Substitutions in an antibody Fv designed against a HicB-like antitoxin

The target is a HicB-like antitoxin domain-containing protein from Gammaproteobacteria, possibly one domain of it: MPYPAHITTIDEENGQKAHRIEIGDFDNLHVTATTKEEAVHRASEVLLRTLAIAAQKGERVPSPGALPVNDPDYIMICPLNPGSTPL

The starting Fv has heavy (HC) and light (LC) variable domains: VH: EVQLVESGGGLVKPGGSLRLSCAASGFTISDDDMHWVRQAPGKGLEWVSSIDWIEGRTYYADSVKGRFTISRDNSGNSLFLQMNSLRVEDTAVYYCARDEKPIGKDSKPKNPFNWGQGTLVTVSS VL: QSVLTQTPSASGTPGQRVTISCSGSRSKFRDSYIYWFQQFPGAAPQLLIYRNNNRPSGVPARFSGSKSDTSASLAISGLRSEDEAHYYCAAKDTSSSRMVFGGGTKVTVL

In silico complex, binder last:
Amino acid sequence: MPYPAHITTIDEENGQKAHRIEIGDFDNLHVTATTKEEAVHRASEVLLRTLAIAAQKGERVPSPGALPVNDPDYIMICPLNPGSTPL
Amino acid sequence: EVQLVESGGGLVKPGGSLRLSCAASGFTISDDDMHWVRQAPGKGLEWVSSIDWIEGRTYYADSVKGRFTISRDNSGNSLFLQMNSLRVEDTAVYYCARDEKPIGKDSKPKNPFNWGQGTLVTVSS
Amino acid sequence: QSVLTQTPSASGTPGQRVTISCSGSRSKFRDSYIYWFQQFPGAAPQLLIYRNNNRPSGVPARFSGSKSDTSASLAISGLRSEDEAHYYCAAKDTSSSRMVFGGGTKVTVL
Repeated sequence: MPYPAHITTIDEENGQKAHRIEIGDFDNLHVTATTKEEAVHRASEVLLRTLAIAAQKGERVPSPGALPVNDPDYIMICPLNPGSTPL
Repeated sequence: EVQLVESGGGLVKPGGSLRLSCAASGFTISDDDMHWVRQAPGKGLEWVSSIDWIEGRTYYADSVKGRFTISRDNSGNSLFLQMNSLRVEDTAVYYCARDEKPIGKDSKPKNPFNWGQGTLVTVSS
Repeated sequence: QSVLTQTPSASGTPGQRVTISCSGSRSKFRDSYIYWFQQFPGAAPQLLIYRNNNRPSGVPARFSGSKSDTSASLAISGLRSEDEAHYYCAAKDTSSSRMVFGGGTKVTVL
């Protein structure tokens, strides 16, 4: 169940560049990492953990929103890709 | 039932250090945002620090940044506040607070925000 | 960080409606959820209103919250003697875990 996410490049206090991914269908769900690949991986992990928490609480998860067409700043994030280590 | 029990307060001289603890039960501490909020005698509430549920990112009020450190121990289900270089103006009752993170923007959690009973920190020569 | 502005006191007689206001900068309010807390003397605060206008289970319906771009209000309809307390607003940033509190309003029941 993939969700659309916004990816941006940000400047950290130490002067290094980082990548921020926000999954807008969820409340305040975002991650930051020094590479895009790590940011995507961490976003997938946090999304999976969020879905697990919702299930444990018996709460419904939001439906994935529409992916903006032809916007390179939006990507799809899958919870737990094939071959990922289970949490 | 959610419970938060603070401990570690006491009397300390300016420049000293204290470590506050907050034992949590009824929820998993790493699943929610956690806050320290203080209240000086006869004064209002002042936000001190937070740690978020996502990746344990930490946030500090400007008045304590560089002196205080928030942390949590997930195996012990506890929140901590390490307070260094204490000043007289840090004298307050310190509350631990749990802020249940809604999953979706329209979620209506049953116990969305919970407070402990507080622990008194007195900074005096 | 700036404190949210609340009037320091409000009063009413039993049965009246009392409204408490909370204001801050547009940038702080637009991107924040507003909470209201009640605090009796010698006790820890308790939640009254979360995320602008939501009432948790167990809070009487006579308490209601509202929010605009620069201000928020807590209304107490049908004021009762047990409502005499301090009331605090707080703004929680929607993109971080940062919070800011108002200075508090003492409600007196005459």

The site centres on a target helix bearing R42, E45, V46, R49, T50, I53, A54, Q56 and K57, together with the loop and strand from G24 to V31 and the loop around E59. Initially, HC W53 and HC I54 lie against the helix, HC I103 spans target F26 and the helix, and LC R51 pairs with target D27. Binder residues carry HC or LC and are numbered sequentially along each chain; unprefixed residues are the target's. All structures and outcomes are computed predictions, with no binding measured. Each round modifies the parent, the best design so far.

1. HC E55->G/LC Y33->V replaces a glutamate salt-bridged to R42 and a tyrosine that grazes D27. In the presence of this pair, predicted binding appears diminished, and the parent stays. The variant cannot be placed reliably, so contacts offer no explanation. Glycine may loosen CDR-H2, or the tyrosine ring may matter.

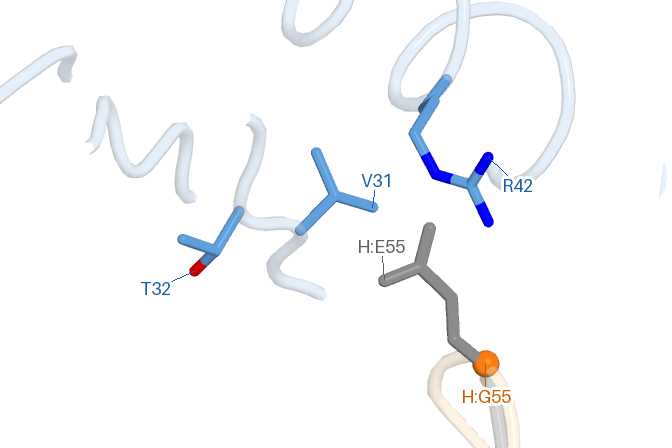
HC E55->G is overlaid on the parent's pose near target V31, T32 and R42, with the old side chain gray, the new orange and the target blue. Only one of the repeated predictions is pictured each time, with dashes for its possible hydrogen bonds; only those that persist from model to model count as bonds in the text.

2. LC S96->G alters a CDR-L3 serine in marginal contact with N28. In this variant, modelled recognition of the target is about equal to that of the parent, which is retained. The glycine makes a backbone hydrogen bond to N28, while HC D32 loses its salt bridge to K57. The serine side chain seems dispensable.

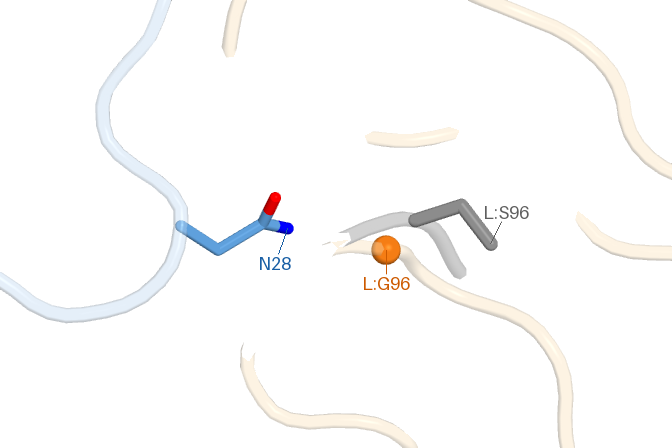
LC S96->G is shown beside target N28.

3. HC I103->V/HC S107->R changes two CDR-H3 residues: the isoleucine rests against F26, T50 and A54, and the serine just reaches E59. The predicted outcome, relative to the parent, is a wash, and neither is kept. The pose shifts, with valine retaining the backbone hydrogen bond to D27 but losing the packing. A new salt bridge from the arginine to E59 may compensate.

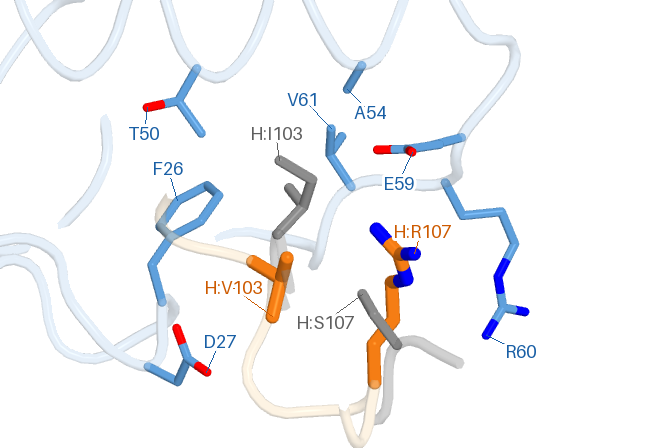
HC I103->V/HC S107->R is shown with target F26, D27, T50, A54 and E59.

4. HC D31->N/LC S96->K replaces a CDR-H1 aspartate lying against I53 and the serine near N28. Here the pair raises predicted binding and is carried forward. Asparagine still meets I53, and lysine finds no stable partner, so the contacts do not explain the gain. Removing a charge beside hydrophobic I53 may help, as may the more positive net charge.

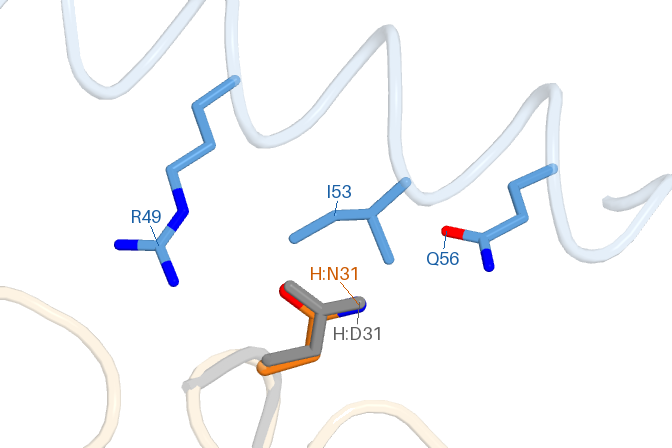
HC D31->N is shown with target R49, I53 and Q56.

5. HC N31->Y/LC Y33->E exchanges the asparagine on I53 and the CDR-L1 tyrosine at the edge of D27 and N28. The combination weakens computed binding and is dropped. The new tyrosine covers I53, Q56 and K57, but the glutamate sits near acidic D27. Repulsion plausibly outweighs the added packing, although the two effects are not separated.

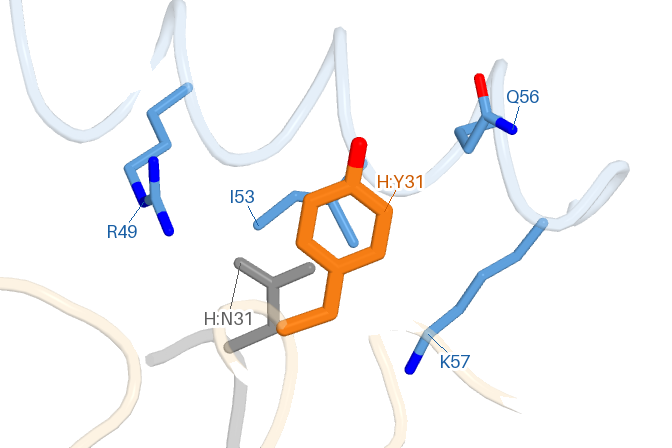
HC N31->Y is shown with target I53, Q56 and K57.

6. HC I54->F enlarges a CDR-H2 residue that leans on V46. The predicted verdict is an improved binder, which becomes the parent. Phenylalanine contacts both E45 and V46 and makes a backbone hydrogen bond to R49, while neighbouring HC W53 also reaches V46. The broad ring probably covers this helix surface better than a branched aliphatic chain.

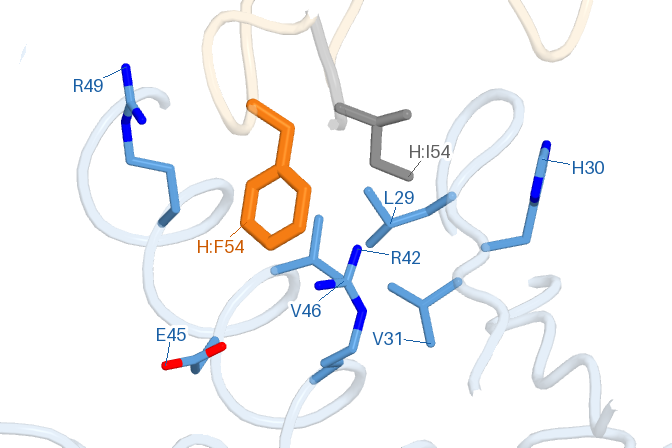
HC I54->F is shown with target V31, R42, E45, V46 and R49.

7. HC N31->E/HC W53->V replaces the asparagine, which contacts I53 and hydrogen-bonds to Q56, and a tryptophan spread across L29, V46, R49 and I53. With these substitutions, modelled binding appears diminished, and the parent stands. Glutamate lies against I53 and K57, whereas valine only skims R49 and I53. Loss of the large indole surface is the likelier cause.

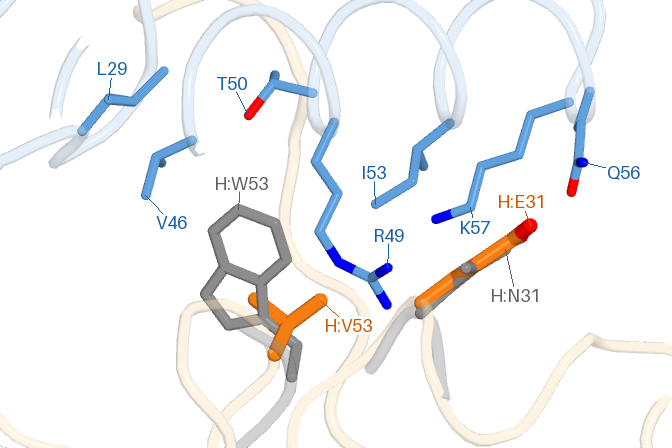
HC N31->E/HC W53->V is shown with target L29, V46, R49, I53, Q56 and K57.

8. HC T28->S/LC R51->G changes a CDR-H1 threonine hydrogen-bonded to Q56 and the CDR-L2 arginine paired with D27. Predicted recognition in this variant roughly equals that of the parent, which remains. Both interactions disappear, but LC Y33 gains a hydrogen bond to D27 and HC K105 gains one to the G24 backbone. These may offset the losses.

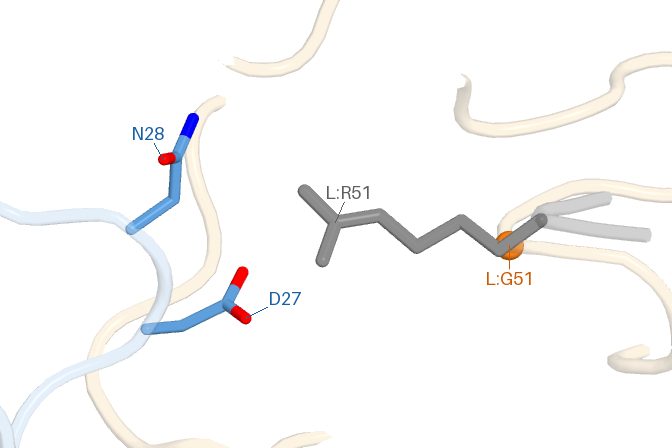
LC R51->G is shown with target D27 and N28.

9. HC G104->R adds a side chain where CDR-H3 passes lightly over D25, F26, D27 and P62. The computed outcome against the parent is a gain, and the arginine is kept. It only brushes D27, R60, V61 and P62, but adjacent HC K105 now settles against F26 and D27 and bonds to the G24 backbone. The benefit may be indirect, arising from a less flexible loop.

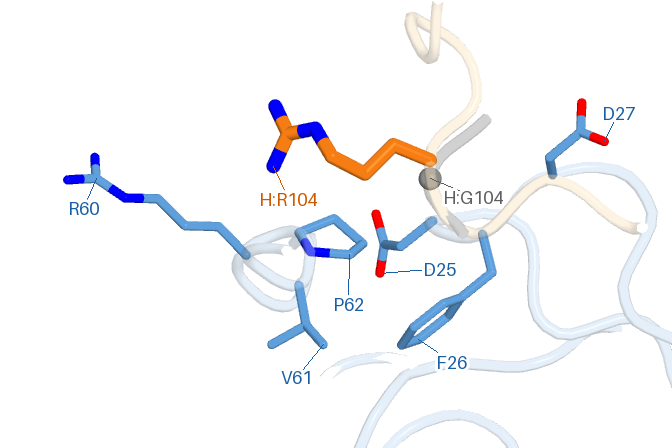
HC G104->R is shown with target D27, R60, V61 and P62.

10. HC E55->S/HC K101->R replaces the glutamate paired with R42 and a CDR-H3 lysine bonded to the D27 backbone. Here the pair raises expected binding and enters the parent. Serine has no persistent contact, and arginine lies loosely near L29, T50, I53 and K57. HC F54 now reaches R42 and HC I103 reaches E59, so better packing by neighbours may be responsible. Neither substitution can be credited alone.

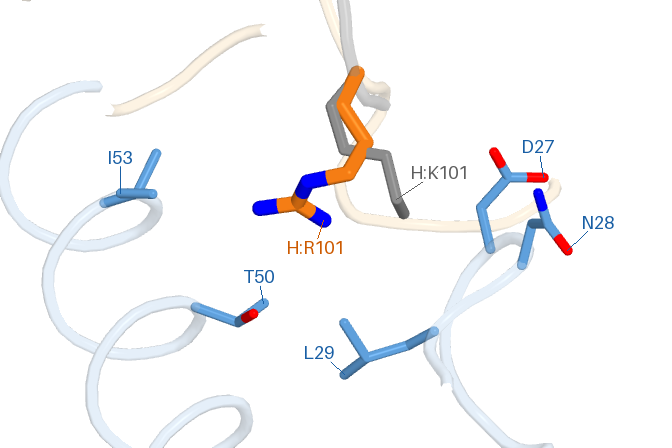
HC K101->R is shown with target D27, L29, T50 and I53.

11. LC R51->K/LC N54->E alters the arginine paired with D27 and a CDR-L2 asparagine with no regular target partner. The pair has essentially no effect on predicted binding and is not adopted. Lysine preserves the salt bridge and glutamate stays unengaged, which probably explains the similar result.

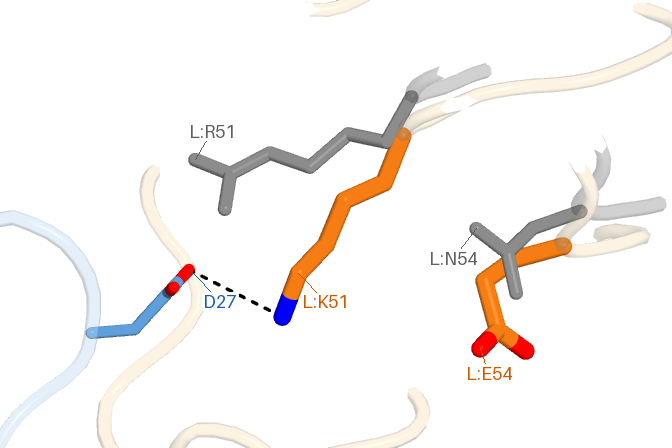
LC R51->K/LC N54->E is shown with target D27.

12. HC F54->V/HC I103->V shrinks the phenylalanine, now contacting V31, R42, E45, V46 and R49, and the isoleucine on F26, I53, A54 and E59. The predicted verdict is a severely impaired binder, and the parent is unchanged. HC V54 retains only V46, whereas HC V103 keeps most of its predecessor's contacts. Since the latter valine is tolerated in round 3, the missing ring is the likelier cause.

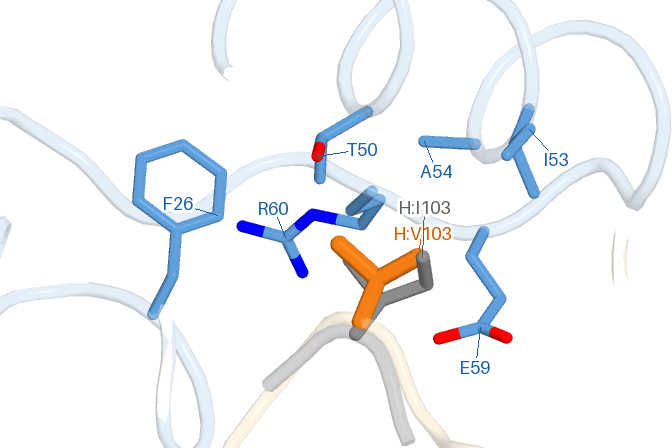
HC I103->V is shown with target F26, T50, I53, A54 and E59.

13. HC F54->P/LC T94->S replaces the same ring and a CDR-L3 threonine with backbone hydrogen bonds to N28 and H30. In their presence, modelled binding appears greatly diminished, and both substitutions are discarded. Proline meets L29, V46 and R49 in a shifted pose, serine loses the hydrogen bonds, and HC W53 no longer lies against V46 and R49. Proline may reshape CDR-H2 as well as removing aromatic surface.

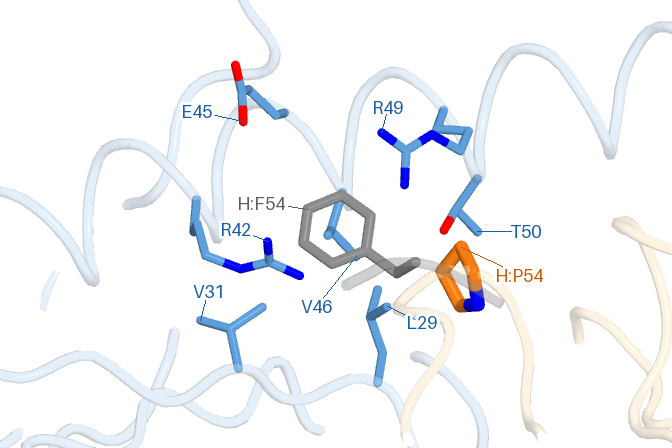
HC F54->P is shown with target L29, V31, R42, V46 and R49.

14. HC W53->F/LC R51->S changes the tryptophan on V46, R49 and I53 and the arginine paired with D27. Predicted recognition in this variant is far poorer than in the parent, which is kept. The smaller ring misses V46, the salt bridge disappears, and HC F54 loses V31. Because round 8 tolerates removal of this arginine, suspicion falls mainly on the loss of tryptophan.

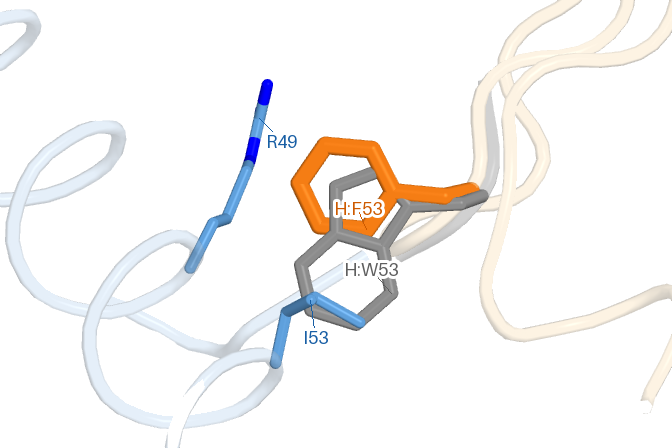
HC W53->F is shown near target R49 and I53, with the parent overlaid on the variant's pose.

15. HC F54->Q/HC K105->E replaces the phenylalanine on the helix and the lysine that engages G24, F26 and D27. The computed outcome relative to the parent is a large loss, and neither is retained. Glutamine holds only V46 and the backbone bond to R49, while glutamate brings negative charge close to D27. Reduced packing and repulsion may both contribute.

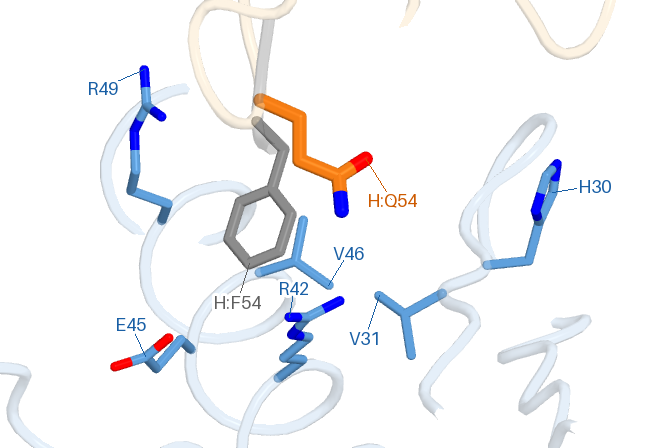
HC F54->Q is shown with target V31, R42, E45, V46 and R49.

16. HC F54->L alone exchanges the ring spanning V31, R42, E45, V46 and R49 for an aliphatic chain. Here leucine sharply lowers predicted binding, and the parent stays. Of those partners it keeps only V46, the same residue that isoleucine and valine rest on. Hydrophobicity thus seems insufficient without the reach and flat face of the ring.

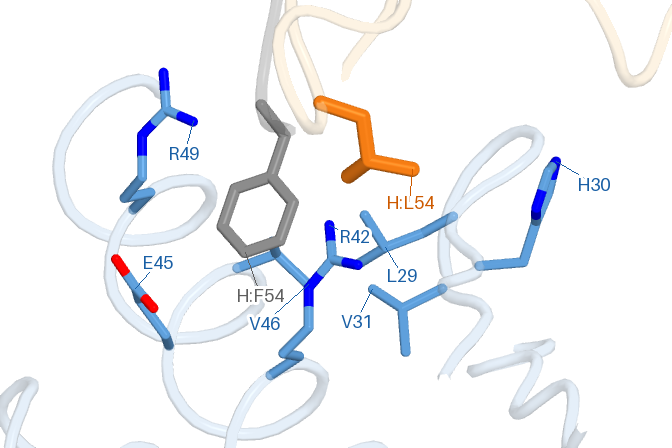
HC F54->L is shown with target V31, R42, E45, V46 and R49.

17. HC W53->F alone trims the aromatic side chain lying across V46, R49 and I53. The substitution greatly weakens modelled binding and is rejected. Phenylalanine keeps V46 and I53 but loses R49, and HC F54 again loses V31. The indole probably both covers the helix and positions its neighbour, and its loss could suffice to explain round 14.

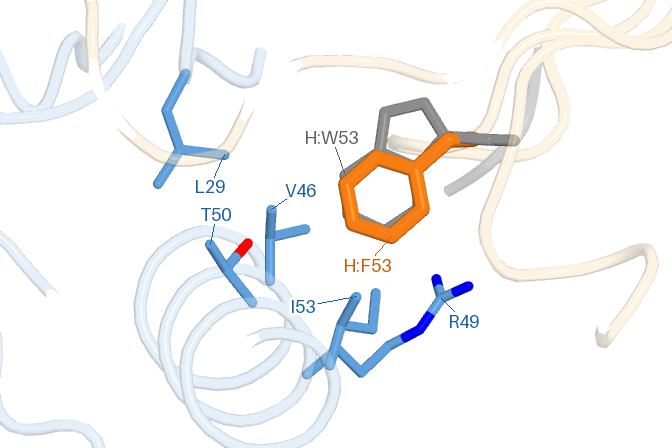
HC W53->F is shown with target L29, V46, R49, T50 and I53.

The best design is the parent from round 10, which carries HC D31->N/HC I54->F/HC E55->S/HC K101->R/HC G104->R/LC S96->K and is predicted, with a confidently modelled interface, to bind far better than the start: VH: EVQLVESGGGLVKPGGSLRLSCAASGFTISNDDMHWVRQAPGKGLEWVSSIDWFSGRTYYADSVKGRFTISRDNSGNSLFLQMNSLRVEDTAVYYCARDERPIRKDSKPKNPFNWGQGTLVTVSS VL: QSVLTQTPSASGTPGQRVTISCSGSRSKFRDSYIYWFQQFPGAAPQLLIYRNNNRPSGVPARFSGSKSDTSASLAISGLRSEDEAHYYCAAKDTSKSRMVFGGGTKVTVL

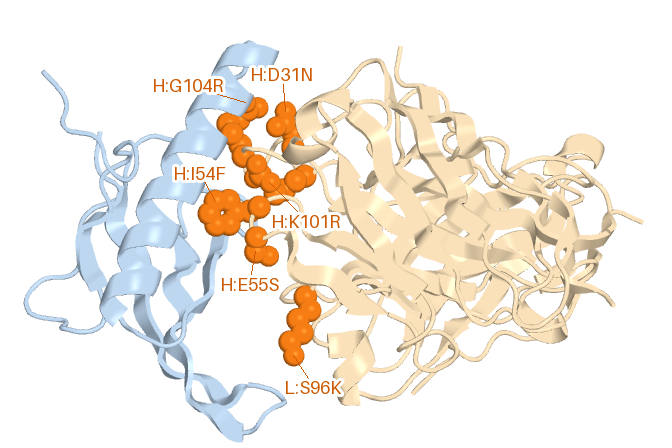
The final complex shows the target in pale blue and the binder in pale orange, with side chains that differ from the start as orange spheres.

The predictions chiefly favor two adjacent aromatics against the target helix: tryptophan at HC 53, across V46, R49 and I53, and phenylalanine at HC 54, reaching V31, R42, E45, V46 and R49. In CDR-H3 they favor arginine over glycine at HC 104, between a hydrophobic residue at HC 103 that contacts F26 and A54 and a lysine at HC 105 beside F26 and D27. Neutral asparagine at HC 31, serine at HC 55, arginine at HC 101 and lysine at LC 96 belong to favored pairs, with their individual contributions unresolved.

Complementary charges surround this core: HC E100 pairs with K57, HC R57 with E12, LC K96 and LC R98 with E13, and LC R51 with D27, although that last bridge seems dispensable. The predictions disfavor a smaller side chain at HC 53, a non-aromatic one at HC 54 and, more tentatively because the evidence comes from paired substitutions, acidic residues near target D27.